Reading an antibody interface with Hfq, swap by swap

The starting design is an antibody Fv that sits across the strands and loops of Hfq, a bacterial RNA-binding protein.

Target sequence: MAKSQINVQDQFLNKVRKEKIWVNVQLTTGKELEGYITSFDNFSLILKSSTDQLIYKHAISCISPYDKTGKFQTFEEKPGT

Starting design: VH: QVQLQQWGAGLLKPSETLSLTCAVYGGSEGMLIDSWIRQPPGKGLEWIGEIISGMKEHYNPSLKSRVTISVDTSKNQFSLKLSSVTAADTAVYYCARTTRRGNKVEDNNWGQGTLVTVSS VL: DVVMTQSPLSLPVTPGEPASISCRSSQSLLSSSGKNGLDWYLQKPGQSPQLLIYLASNRASGVPDRFSGSGSGTDFTLKISRVEAEDVGVYYCMQIYEYPDTFGQGTKVEIK

Structure prediction before any mutation:
Amino acid sequence: MAKSQINVQDQFLNKVRKEKIWVNVQLTTGKELEGYITSFDNFSLILKSSTDQLIYKHAISCISPYDKTGKFQTFEEKPGT
Amino acid sequence: QVQLQQWGAGLLKPSETLSLTCAVYGGSEGMLIDSWIRQPPGKGLEWIGEIISGMKEHYNPSLKSRVTISVDTSKNQFSLKLSSVTAADTAVYYCARTTRRGNKVEDNNWGQGTLVTVSS
Amino acid sequence: DVVMTQSPLSLPVTPGEPASISCRSSQSLLSSSGKNGLDWYLQKPGQSPQLLIYLASNRASGVPDRFSGSGSGTDFTLKISRVEAEDVGVYYCMQIYEYPDTFGQGTKVEIK
């Protein structure tokens, strides 16, 4: 376990992937996509809805998690452990 | 137009496994909430569980150890299995699909219902 | 579990008159985003339930504008401005805010 740094991107992506949280992905073009993030690497992620899409991270403006009522979910990270 | 058709055996003996399938024809893109709901004769509705876009299951805790909902994406079908049935499981069983985009419900459709009777 | 309580449980109506059904939840259904996780369904005799109102106040596609929903938090109301004969059946409120989803007991609307 690496304790020398915290990667907020990896923490966020792993949480939404492992907990199977539905997300909105806003692209830098303004286009919005929805689905589950099923996998990712340093450069891209797979977004699954009715189909799978490969999305390059550099094309993403933000990722917003929410539930079946459209309630925006906010994750609170625990202070160092 | 979205249409749901459901099928499965309607007469079971105690301890058997209830197995129902729901096929979805048509529909919008979005968050797919595939649900099962039951209604004992002459009584109200009880939510059994759901699977969200074939990925995330949620079950009624009263049934959790006995219930499984699964999806066959290639056939656009989802199914219910309820194990170890008793007379208390006698009900009309409904499948339903709700499709959402953001805060809007694009579609909400229910199957025709299947009466499942558990004999003594 | 969130308990949903409807009143009245039986509602005889005269066609052309307004009708109102109350639904009360054992806890608030209001999310931080300002949405109430409360839906209304109608089950006509011999039919499957059909969605009328979602998120407390939004009419589902194809639902006549004589149906309206209001309320927030724990108290919700379904109103029919002018009841028609085809509106008979059992009305259910349903909360989707917290698992497991739960229904009210139903309100049977019938022509008197």

All structures and binding effects here are computed predictions, not measurements. Numbering is sequential along each chain. Binder residues are marked VH or VL, and unmarked residues belong to Hfq.

VH Glu50 and VL Asp101 form salt bridges with Lys68, while VH Met31, VH Ile33, VH Arg100 and VL Tyr99 pack against it. CDR-H2 lies along Tyr36, CDR-H3 reaches Glu34, and VL meets Thr69 and Lys71. This design is the current lead as we begin.

The first mutant has aspartate in place of VH Glu29, which hydrogen-bonds to Ser50, and tyrosine in place of VL Lys35, which grazes Thr69. Predicted affinity is badly compromised. No reliable pose emerges, so contacts cannot explain the loss.

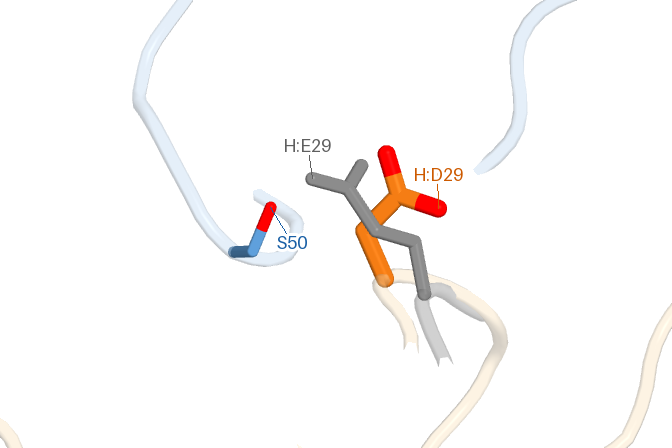
Aspartate in place of VH Glu29 near Ser50, laid onto the earlier pose, with old side chains gray, new ones orange and target residues blue. Dashes in these pictures mark polar contacts in a single prediction; the text follows the consensus of the predictions, so the two can differ.

Next comes glutamate in place of VH Met55, which lies against Tyr36 and Lys48 and makes a backbone hydrogen bond to Lys20. Histidine replaces VL Ser32 and asparagine replaces VL Ser33, both serines brushing Lys71 and Phe72. Once these are introduced, the Fv becomes a much tighter predicted binder, and all three carry forward in the current lead. VH Glu55 keeps the Tyr36 packing and forms salt bridges with Lys20 and Lys48, VL His32 rests against Gln73, and VL Asn33 grazes Gly70. An acid between two lysines is a plausible gain, though no swap is isolated.

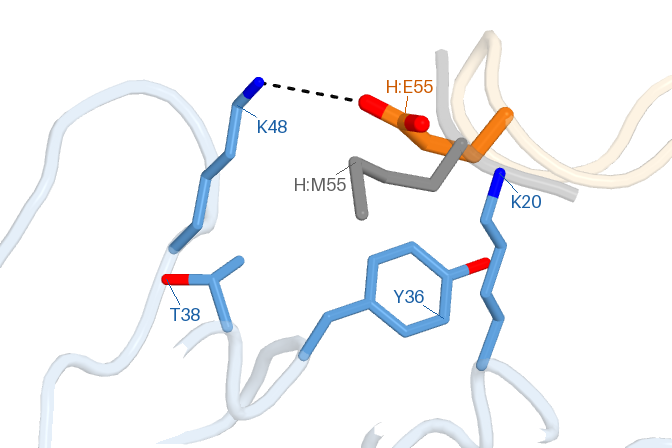
Glutamate in place of VH Met55, with Lys20, Tyr36, Thr38 and Lys48.

The following mutant puts threonine in place of both VH Ile33, which packs against Lys68, and VL Glu98, now paired with Lys71. Phenylalanine replaces VL Tyr99, which touches Lys68 and Thr69. Against the current lead, it is computed to be far worse. Neither threonine holds a contact, and the phenylalanine keeps only Lys68. Losing both packing and a charge pair probably costs binding.

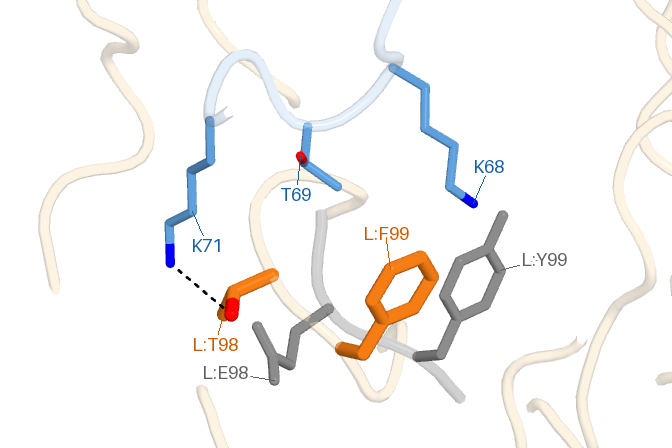
Phenylalanine in place of VL Tyr99 and threonine in place of VL Glu98, with Lys68, Thr69 and Lys71.

Now methionine replaces VH Arg100, which hydrogen-bonds to the Lys68 backbone; phenylalanine replaces VH Arg101, which grazes Glu34; and threonine replaces VL His32, the neighbor of Gln73. Predicted affinity is compromised. The phenylalanine settles against Glu32 and Glu34, but methionine cannot supply arginine's hydrogen bond, and the threonine only skims Gly70. Packing around Lys68 also thins, which may outweigh the new contacts.

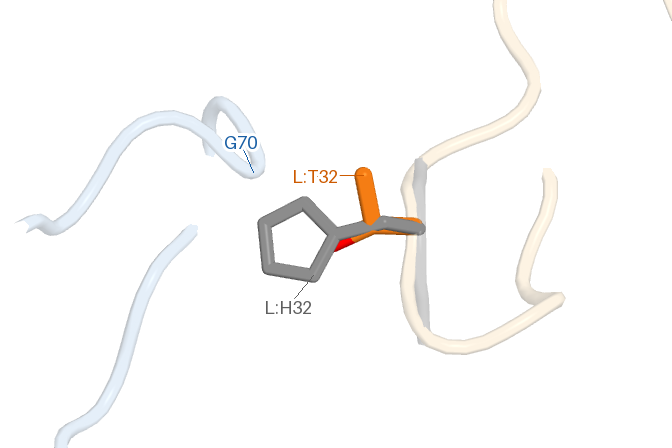
Threonine in place of VL His32 near Gly70, with the old binder laid onto the new pose.

Another mutant has proline in place of VH Ile52, which touches Lys68 and makes a backbone hydrogen bond to Tyr36. Tryptophan replaces VH Arg101, beside Glu34, and arginine replaces VH Gly102, whose backbone bonds to Glu34. With these, the Fv becomes a much weaker predicted binder and has no dependable pose. Proline's missing amide hydrogen or crowding in CDR-H3 could be responsible.

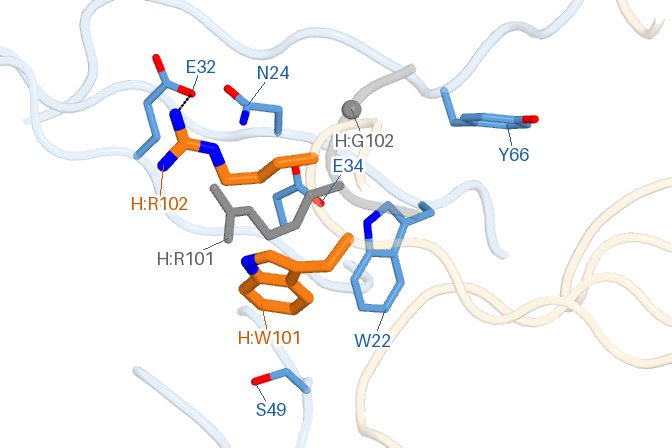
Arginine in place of VH Gly102 and tryptophan in place of VH Arg101, with nearby residues including Glu32, Glu34 and Tyr66.

Consider tryptophan in place of VH Glu50, the salt-bridge partner of Lys68. Alongside it, asparagine replaces VH Lys56, which bonds to the Glu19 backbone, and histidine replaces VH Arg101, at the edge of Glu34. The computed comparison with the current lead is far worse. The asparagine bonds to the Lys20 backbone instead, and the histidine still grazes Glu34. Tryptophan touches Lys68 but cannot balance its charge, and several neighbors lose hold of that lysine, a likely source of the drop.

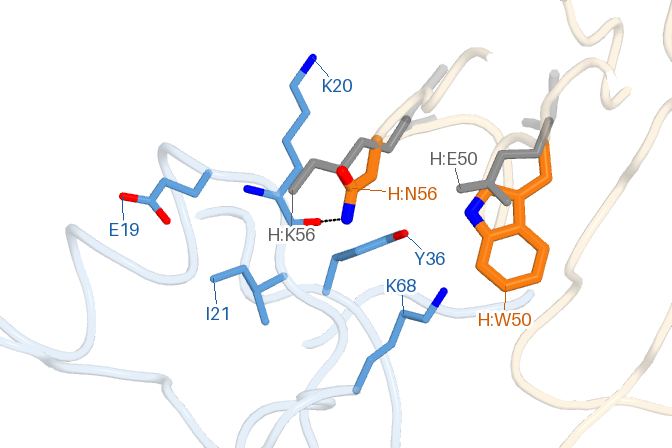
Asparagine in place of VH Lys56 and tryptophan in place of VH Glu50, with nearby residues including Glu19, Lys20 and Lys68.

In the light chain, serine goes in place of both VL His32, against Gln73, and VL Ile96, against Lys68, while glutamine replaces VL Glu98, the partner of Lys71. Predicted affinity is severely compromised. VL Ser32 finds the Gly70 backbone, but the other two barely reach Hfq. Glutamine has glutamate's length without its charge, so the lost salt bridge is a suspect, along with the lost packing.

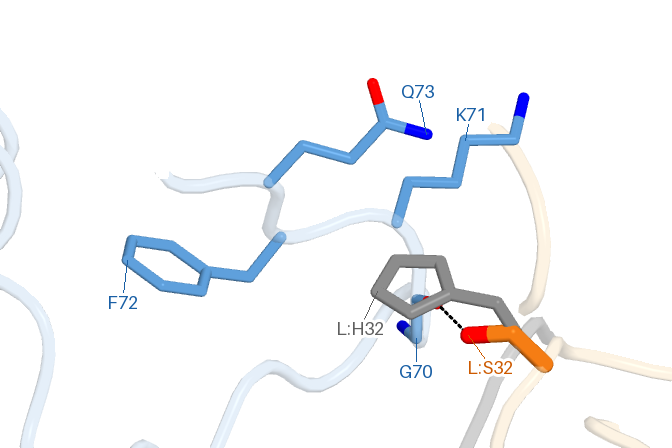
Serine in place of VL His32, with Gly70, Lys71, Phe72 and Gln73.

The next swaps are aspartate in place of VH Gly30, which brushes Trp22, and threonine in place of VL Asp101, which pairs with Lys68. Once they are in, the Fv is expected to bind far more weakly. The pose is uncertain, but removing an acid from Lys68 could explain this, as could losing glycine's flexibility.

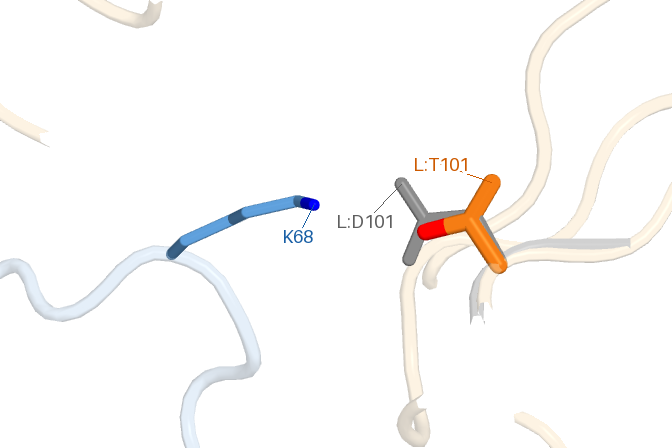
Threonine in place of VL Asp101 near Lys68, laid onto the earlier pose.

Within CDR-L3, methionine replaces VL Ile96, which packs against Lys68, and arginine replaces VL Tyr97, which packs against Lys71. This mutant is computed to be worse than the current lead. Both contacts survive, but the arginine brings positive charge close to Lys71, suggesting repulsion.

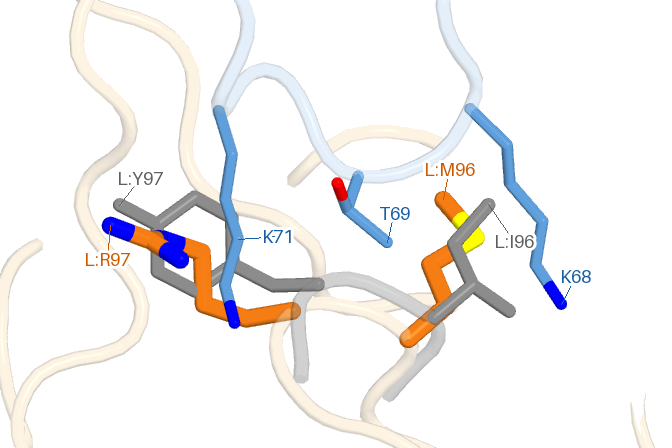
Arginine in place of VL Tyr97 and methionine in place of VL Ile96, with Lys68, Thr69 and Lys71.

Valine now goes in place of VH Gly102, backbone-bonded to Glu34, with leucine in place of both VL Ser31, against Gly70, and VL Tyr97, against Lys71. Predicted affinity is heavily compromised. The valine keeps the bond and packs against Glu34 and Tyr66, and VL Leu31 meets Thr69 and Lys71, but VL Leu97 loses contact. The pose shifts and CDR-H2 loses contacts with Tyr36 and Lys20, so the added bulk may displace the Fv.

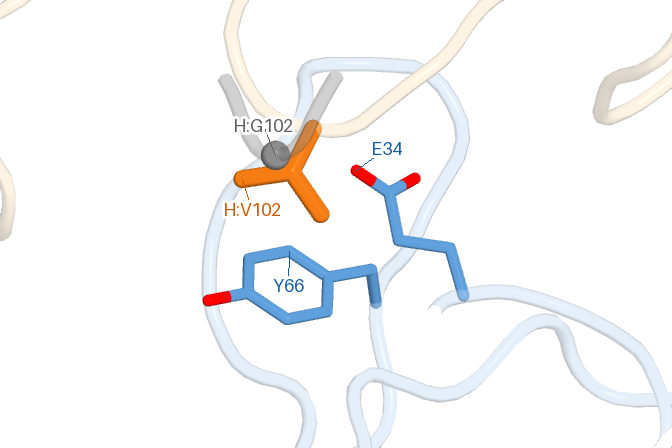
Valine in place of VH Gly102, with Glu34 and Tyr66.

Then comes tryptophan in place of VH Arg100, which bonds to the Lys68 backbone, with aspartate in place of VL Tyr97 and asparagine in place of VL Glu98, both contacts of Lys71. These make the Fv a far weaker predicted binder, without a trustworthy pose. Disturbing the partners of both lysines at once is a possible cause.

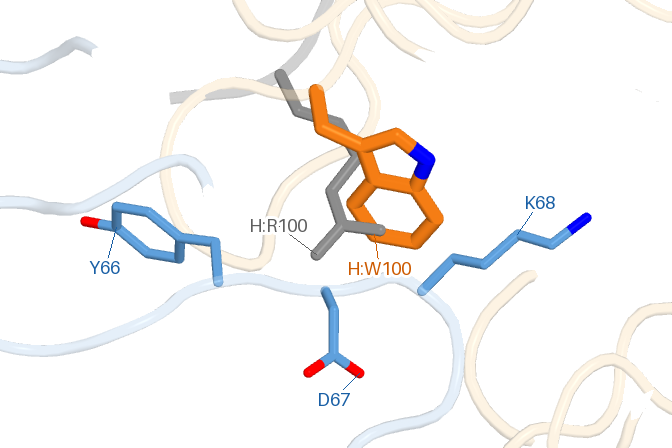
Tryptophan in place of VH Arg100, with Tyr66, Asp67 and Lys68.

The next mutant has alanine in place of VH Lys56, bonded to the Glu19 backbone, and glycine in place of VL Ser31, against Gly70. It is computed to be better and becomes the current lead, keeping both swaps. The alanine packs against Lys20, and although the glycine only grazes Gly70, VL His32 gains a backbone-to-backbone hydrogen bond there. VH Glu55 loses its Lys20 salt bridge and VL Tyr99 leaves Lys68. Less positive charge near Lys20 and a more pliable CDR-L1 may more than compensate.

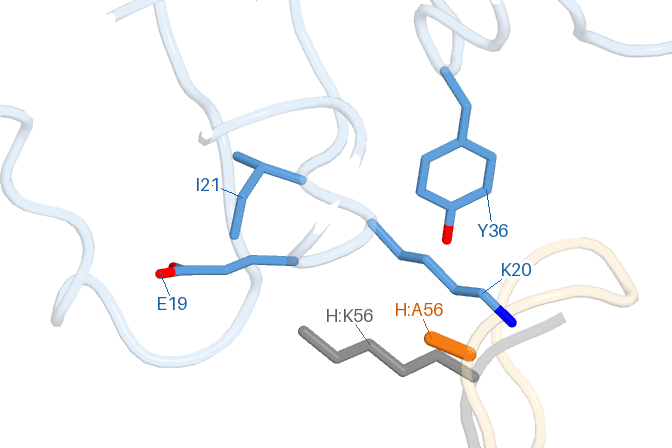
Alanine in place of VH Lys56, with Glu19, Lys20, Ile21 and Tyr36.

Now asparagine replaces VH Gly102, backbone-bonded to Glu34; serine replaces VH Asp107, which has no stable contact; and threonine replaces VL Tyr97, against Lys71. Predicted affinity is improved, and all three join the current lead. The Glu34 bond and Lys71 packing persist, the serine stays clear of Hfq, and VH Arg100 regains packing against Lys68. These modest changes do not clearly explain the gain.

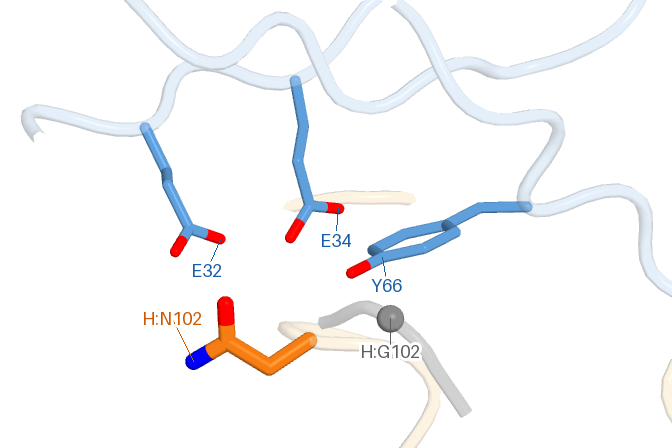
Asparagine in place of VH Gly102, with Glu32, Glu34 and Tyr66.

Another mutant puts serine in place of VH Gly30, near Trp22; tyrosine in place of VH Arg100, which holds Lys68; and tryptophan in place of VL Tyr99, against Thr69. Once these are introduced, the Fv is modelled as a much weaker binder, with no convincing pose. Larger rings may crowd the Lys68 loop, though the glycine swap could also matter.

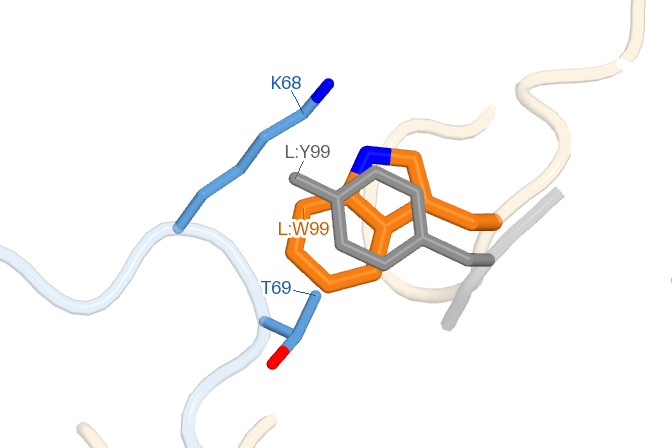
Tryptophan in place of VL Tyr99, with Lys68 and Thr69.

Take tyrosine in place of VH Glu55, which touches Tyr36 and pairs with Lys48, together with glycine in place of VL Thr97, against Lys71, and aspartate in place of VL Tyr99, against Thr69. The computed result is about equivalent, so the current lead stays. The new tyrosine spreads across Lys20, Tyr36, Thr38 and Lys48, while the glycine barely reaches Hfq and the aspartate loses contact. Broader packing perhaps offsets the lost salt bridge and light-chain contacts.

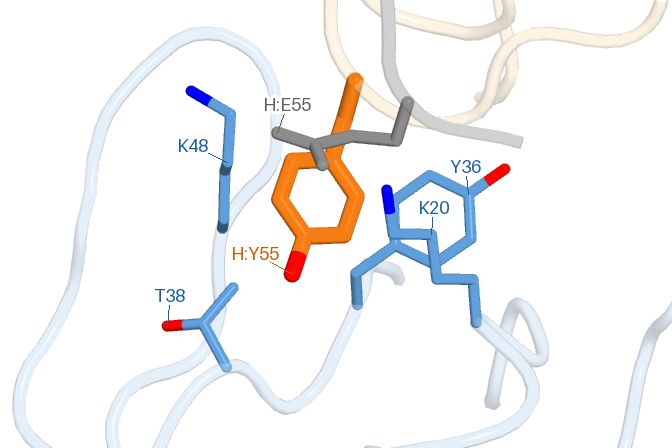
Tyrosine in place of VH Glu55, with Lys20, Tyr36, Thr38 and Lys48.

The best design overall carries VH Glu55, Ala56, Asn102 and Ser107, with VL Gly31, His32, Asn33 and Thr97. It has a confidently modelled interface and is predicted to bind far better than the start.

Final design: VH: QVQLQQWGAGLLKPSETLSLTCAVYGGSEGMLIDSWIRQPPGKGLEWIGEIISGEAEHYNPSLKSRVTISVDTSKNQFSLKLSSVTAADTAVYYCARTTRRNNKVESNNWGQGTLVTVSS VL: DVVMTQSPLSLPVTPGEPASISCRSSQSLLGHNGKNGLDWYLQKPGQSPQLLIYLASNRASGVPDRFSGSGSGTDFTLKISRVEAEDVGVYYCMQITEYPDTFGQGTKVEIK

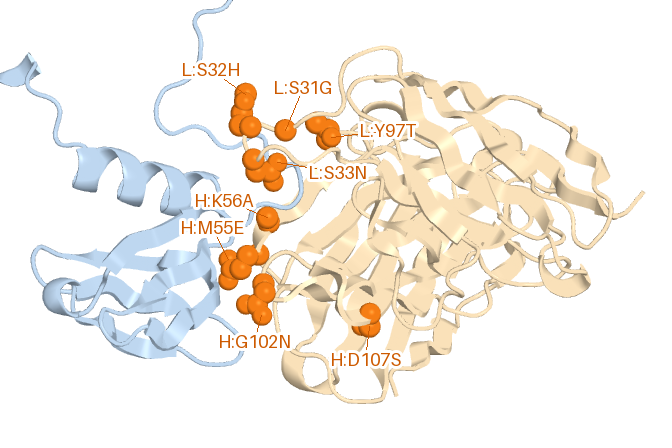
The final complex, with Hfq pale blue, the binder pale orange and side chains that differ from the start as orange spheres.

The predictions favor a binder that meets Hfq's lysines with acids and close packing, although the swaps came in groups and single-position lessons remain inferences. Lys68 is central, with acids at VH 50 and VL 101, nonpolar side chains at VH 31, VH 33, VH 52 and VL 96, and VH Arg100 bonding to its backbone. Lys71 is served by glutamate at VL 98 and an uncharged threonine at VL 97. Around Tyr36 and Lys48, the predictions favor glutamate at VH 55, with tyrosine a possible alternative, and a small neighbor at VH 56. Backbone hydrogen bonds from VH Ile52 to Tyr36, VH Asn102 to Glu34 and VL His32 to Gly70 complete the interface. The predictions argue against removing the acids that meet Lys68 and Lys71, placing positive charge beside Lys71, replacing VH Arg100 or VH Gly30, and putting valine or arginine at VH 102.